Interviewer: The target is a 4Fe-4S ferredoxin-type domain-containing protein, or possibly one domain of it: MSETNKKTKVFFPVIAKEECKGCERCVTACPKSVLRMESGLNAMGHPHAVYIGEACTGCGACFYSCPEPGAITIIEESDDDEKKERK

The starting design is a 92-residue minibinder: GPHILKANDNLEALIMYDKDKDVLELMASMRKGNKRRTVGTTYPPTEAGAQKIRNIITISALEMGLSKKDIDRFIKGKVQPRLLKLLDEINN

Computed backbone of the complex, before any changes:
Amino acid sequence: MSETNKKTKVFFPVIAKEECKGCERCVTACPKSVLRMESGLNAMGHPHAVYIGEACTGCGACFYSCPEPGAITIIEESDDDEKKERK
Amino acid sequence: GPHILKANDNLEALIMYDKDKDVLELMASMRKGNKRRTVGTTYPPTEAGAQKIRNIITISALEMGLSKKDIDRFIKGKVQPRLLKLLDEINN
Repeated sequence: MSETNKKTKVFFPVIAKEECKGCERCVTACPKSVLRMESGLNAMGHPHAVYIGEACTGCGACFYSCPEPGAITIIEESDDDEKKERK
Repeated sequence: GPHILKANDNLEALIMYDKDKDVLELMASMRKGNKRRTVGTTYPPTEAGAQKIRNIITISALEMGLSKKDIDRFIKGKVQPRLLKLLDEINN
């Protein structure tokens, strides 16, 4: 499982603020506790979840627990400057 | 497999229907220079969901710095026909 080089690979959820209805399932589901509920309401009158900004592992638990399609998007970003391997 | 849509080496999307969850699934991959971004999400299997798929691909690719003209060509030429085919199959 060390096949991946030590490149920076970052995962984070993005919550579409206006699609979230404040059920808190994603906060409860996150094994790293990197989500919290924001104190304000979105335009539809619901509280919404927000990513605290570090330590997400990309596991997807928040995404799979969310009942609102499109409310959570999982993003992976990396630097990909690996050299081509030869035959 | 055969569902991977490619604009070029820097922009790809996989769009499928998950019958069990009744959603459209999106996985989009984009690259600029040595940076790579992958975006994964779902939307309702409706015209509104298809619109959101087109929007999130466009917005995310623009944030990566990809060409608006290339993105627009990809959406119109590859993404939209795939969405129409999926929605037609779902309704039948």

What is the site like?

Designer: Target strand I72 to D79 pairs with the binder's fourth strand. Near one end lie the target's helical F63 and loop residues P69 and G70; at the other are its acidic D80 and D81. All structures and binding outcomes here are computed, not measured.

Interviewer: What does T38F do in the binder's fourth strand?

Designer: It is predicted to be very harmful. T38 makes a backbone hydrogen bond with target E76, whereas the variant has no reliable placement. The bulky ring may not fit there.

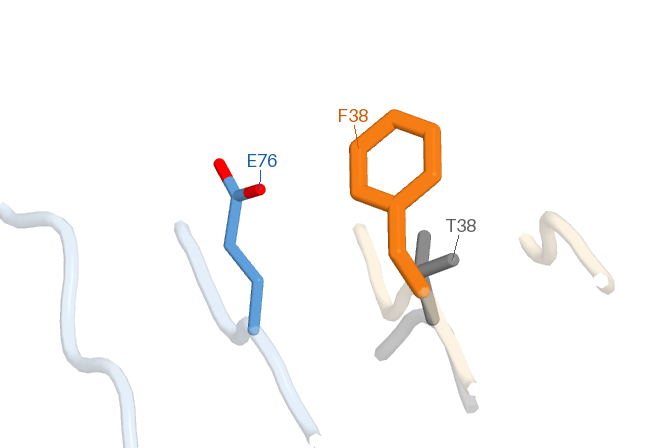
T38F near target E76, with the old side chain gray, the new one orange and the target blue. Each close-up shows one of several predicted models, with close polar atoms joined by dashes; a bond that most other predictions lack is treated as absent in the text.

Interviewer: And R37A/T42I, on the same strand?

Designer: Predicted binding is greatly reduced. R37 ordinarily touches target I75 and forms a salt bridge with E77, while T42 rests against target F63. The variant's position is uncertain, and neither substitution can be blamed alone.

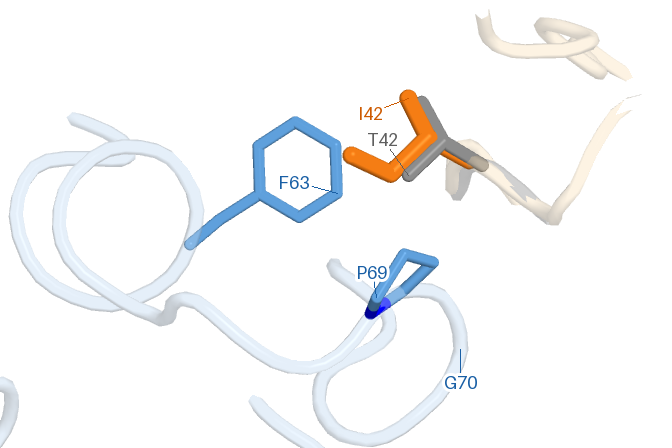
T42I laid onto the earlier design's pose, with target F63, P69 and G70.

Interviewer: What about N34S/Y43M?

Designer: It outperforms the start in silico and becomes the incumbent. In the binder's loop, serine keeps asparagine's backbone bond to target D80 and adds hydrogen bonds to D79 and D81. Methionine, on the fourth strand, touches target G70 as tyrosine does. A small hydroxyl plausibly suits the acidic loop, but either substitution could be responsible.

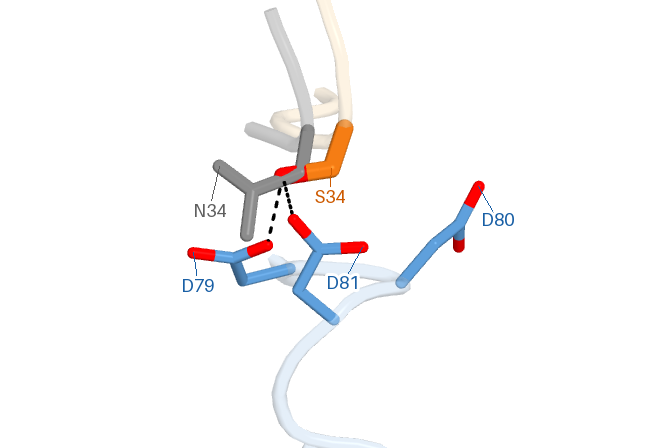
N34S with target D79, D80 and D81.

Interviewer: How does T42Q fare on that incumbent?

Designer: It is less likely to bind, by the model. Glutamine retains both the packing against target F63 and the backbone bond to G70, so the contacts leave the decline unexplained.

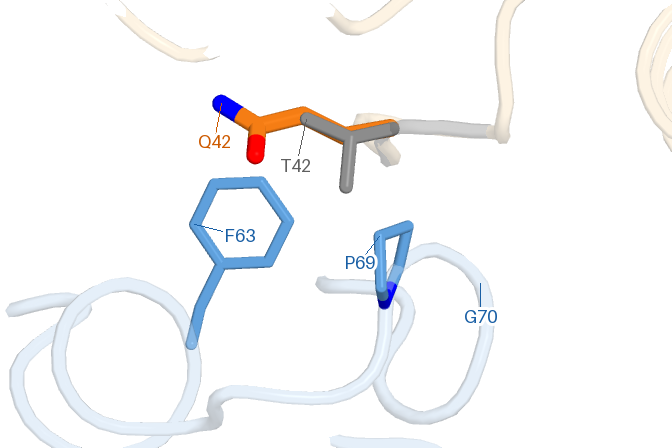
T42Q with target F63, P69 and G70.

Interviewer: And S34K, in the loop?

Designer: Predicted binding is reduced. Lysine gains a salt bridge with target D81 but gives up serine's hydrogen bonds to D79 and D81 and its close packing. Fit seems to matter more here than opposite charge.

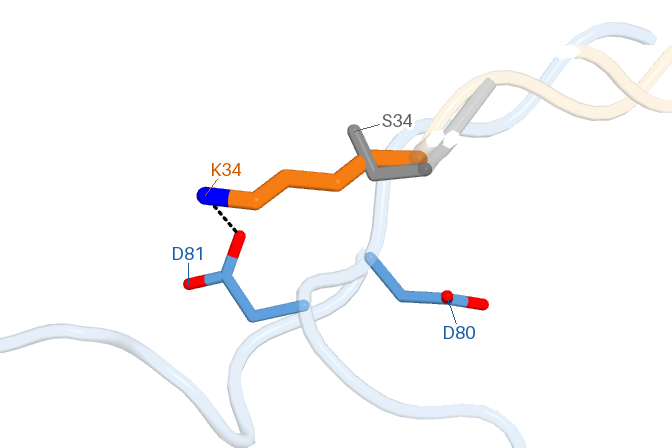
S34K with target D80 and D81, the old binder laid onto the new pose.

Interviewer: What happens with R31E/M43R?

Designer: The pair is predicted to destabilize the complex severely, leaving no trustworthy arrangement. R31, on the third strand, has no stable target contact in the incumbent, while M43 lies against target G70. Glutamate near an acidic surface could be costly, as could a charge replacing methionine.

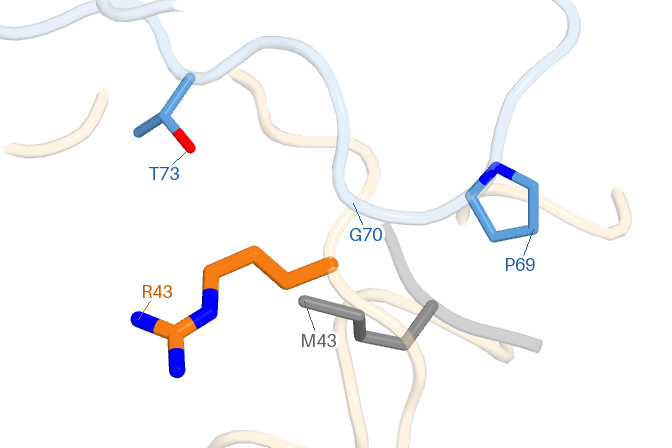
M43R with target P69, G70 and T73.

Interviewer: K35G, where the fourth strand begins?

Designer: It underperforms badly in silico, with no dependable docking. Glycine removes lysine's salt bridge to target D79, and its flexibility may also loosen the strand.

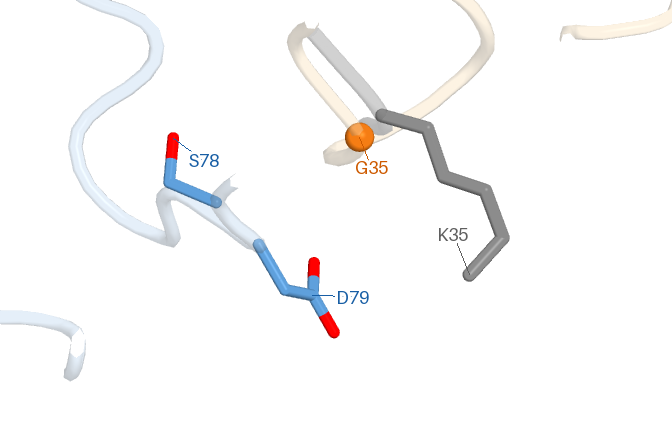
K35G with target S78 and D79.

Interviewer: How about T41S/P44R?

Designer: That is predicted to be harmful. Serine keeps threonine's contacts with target T73 but loses the hydrogen bond to the I72 backbone. In the following binder loop, arginine touches target P69 as proline does. The lost bond or the lost rigidity of proline might account for it.

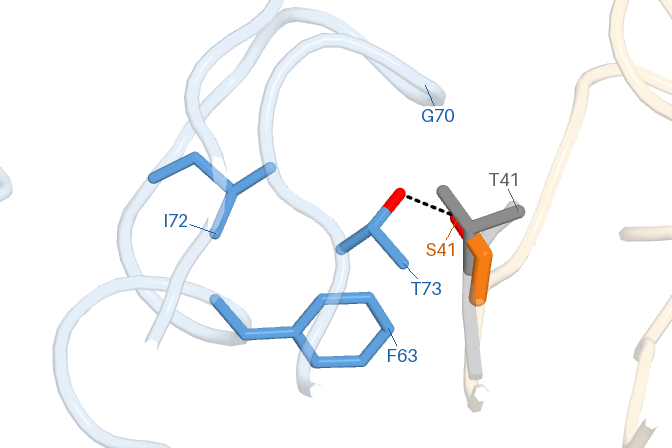
T41S with target F63, G70, I72 and T73.

Interviewer: What does M43V do?

Designer: Predicted binding is sharply reduced. Methionine reaches target G70, whereas the shorter valine only grazes P69 and G70. This incumbent appears to depend on that reach.

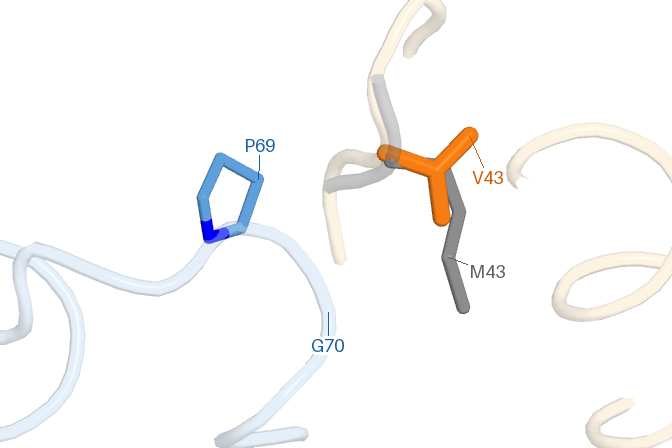
M43V with target P69 and G70.

Interviewer: And R37H?

Designer: The variant underperforms in silico. Histidine still lies against target I75 and E77, but an ordinary hydrogen bond replaces the E77 salt bridge. Binder K35 and V39 gain packing, while R36 loses its packing against target D80. Histidine is mostly neutral, which suggests that positive charge matters here.

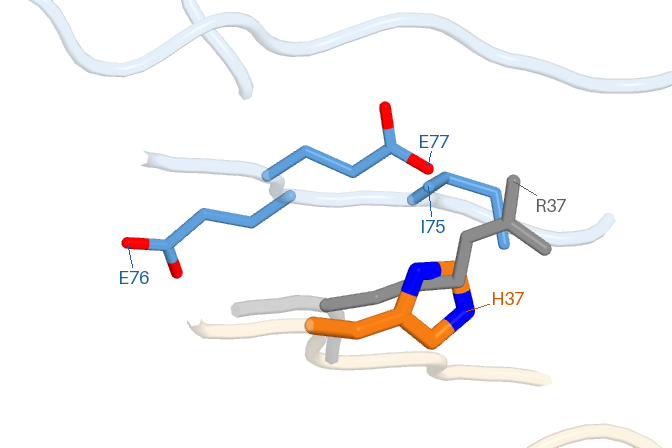
R37H with target I75, E76 and E77.

Interviewer: What comes of T42M/K52N?

Designer: By the model, it is far less likely to bind, and no convincing complex emerges. It replaces the threonine beside target F63 and removes the lysine on the binder's first helix that pairs with target E19. Their effects cannot be separated.

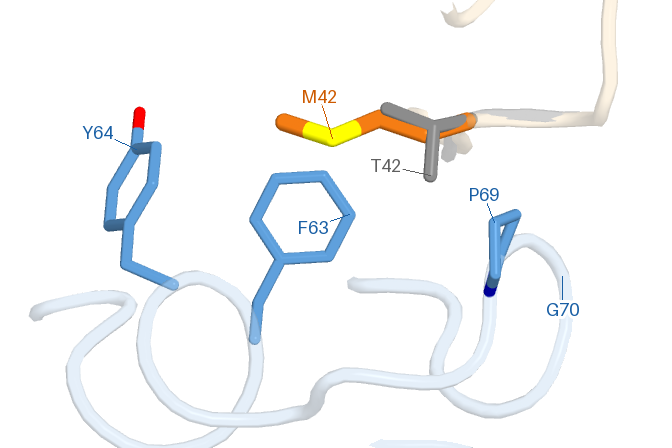
T42M laid onto the earlier design's pose, with target F63, Y64, P69 and G70.

Interviewer: And V23W/R37N?

Designer: It is predicted to be strongly harmful, with the binder's placement unresolved. V23, on the third strand, sits against target P69, where tryptophan may be too large. Asparagine also cannot supply arginine's salt bridge to target E77. Either could contribute.

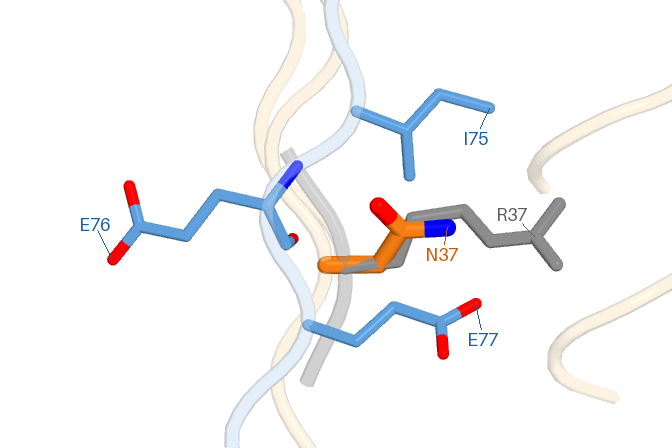
R37N with target I75, E76 and E77.

Interviewer: What about T42N?

Designer: Predicted binding is improved, making this the incumbent. Asparagine preserves the contact with target F63 and the backbone bond to G70, and its side chain adds a hydrogen bond to the G70 backbone. Glutamine carries the same amide on a longer arm and lacks that bond, so length probably matters.

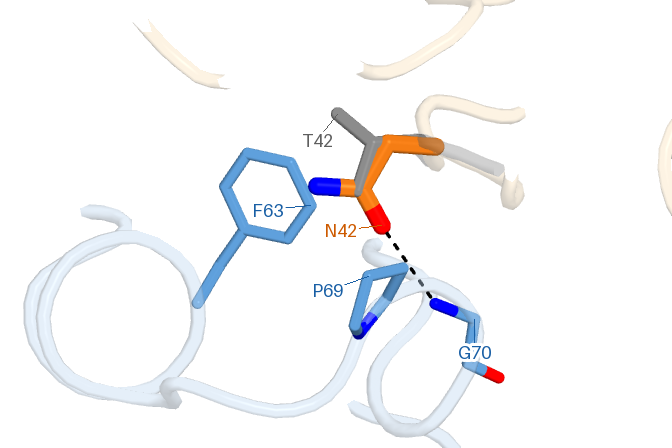
T42N with target F63, P69 and G70.

Interviewer: How does G40L fare, midway along the fourth strand?

Designer: It is predicted to stabilize the complex greatly and becomes the incumbent. Glycine offers only a backbone bond to target I74. Leucine keeps it and nestles against target F63, Y64 and I74. Binder E25 and V39 also gain contact with target F63 and I75, respectively. Covering this hydrophobic patch apparently outweighs the losses, which include binder K52's salt bridge to target E19 and binder T41's bond to target I72.

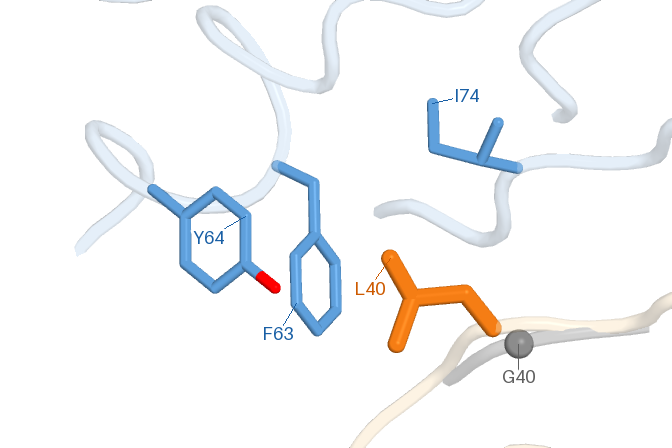
G40L with target F63, Y64 and I74.

Interviewer: And R36Y, on that strand?

Designer: Predicted binding is essentially unchanged, so the incumbent stays. Tyrosine keeps the backbone bond to target S78. It loses arginine's salt bridge with target D80 but also removes a positive charge close to target K7, while binder T38 gains a hydrogen bond to target E76. These effects may cancel.

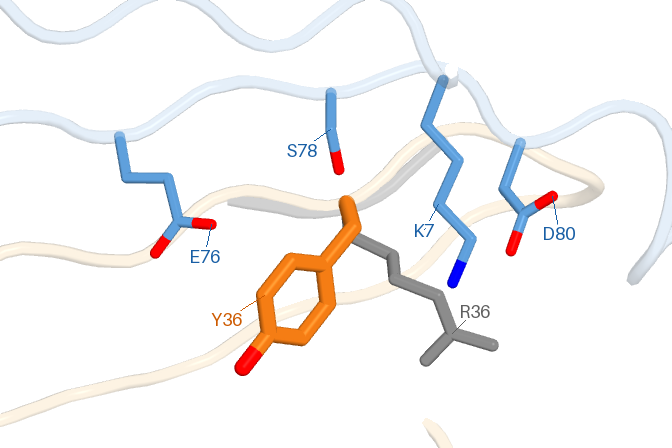
R36Y with target K7, E76, S78 and D80.

Interviewer: What does M43V do on this incumbent?

Designer: Here it is predicted to be harmless, though no advance, so methionine remains. Valine again gives up the packing against target G70 and only brushes P69. With L40 and N42 present, the binder may have enough support to spare that contact.

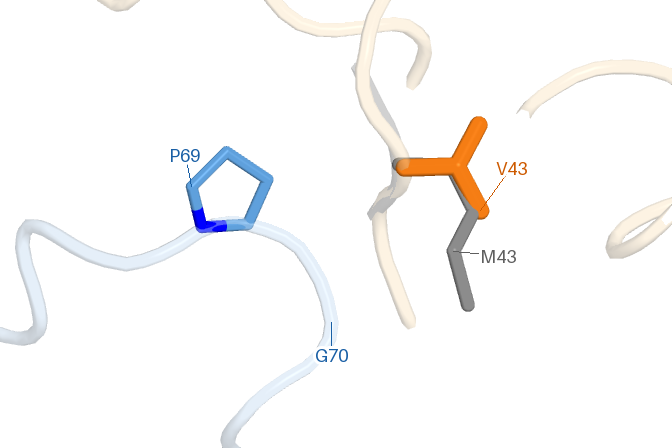
M43V beside target P69 and G70.

Interviewer: Which design is best overall?

Designer: The one carrying N34S/G40L/T42N/Y43M, which far outperforms the start in silico. Its sequence is: GPHILKANDNLEALIMYDKDKDVLELMASMRKGSKRRTVLTNMPPTEAGAQKIRNIITISALEMGLSKKDIDRFIKGKVQPRLLKLLDEINN

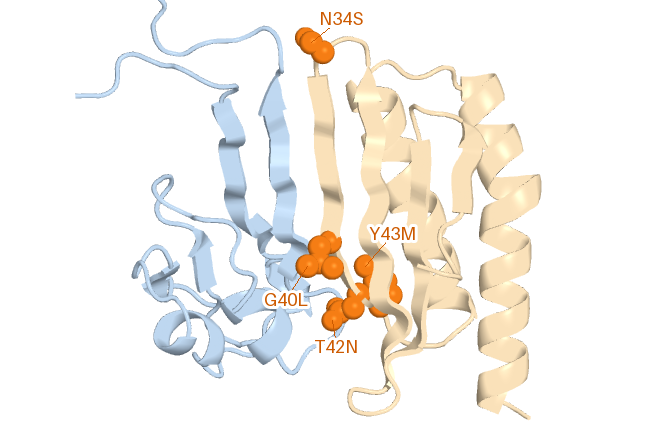
The final complex, with the target pale blue, the binder pale orange and side chains that differ from the start as orange spheres.

Interviewer: So what does this target want from a binder?

Designer: The predictions favor a binder strand paired with the target's own, with side chains matched to each stretch. At the hydrophobic patch of target F63, Y64 and I74, they favor leucine at binder position 40. Nearby, they prefer asparagine's short amide at 42, bonding to target G70. Methionine suits 43, although its reach matters less once L40 and N42 are present.

Along the acidic stretch, they favor binder K35 and R37 opposite target D79 and E77, and a small hydrogen-bonding serine over lysine at binder position 34. Position 36 tolerates tyrosine.

They disfavor phenylalanine at 38, glycine at 35, histidine at 37 and glutamine at 42. Keeping binder V23, R31, T41, P44 and K52 is prudent, but that rests only on paired substitutions.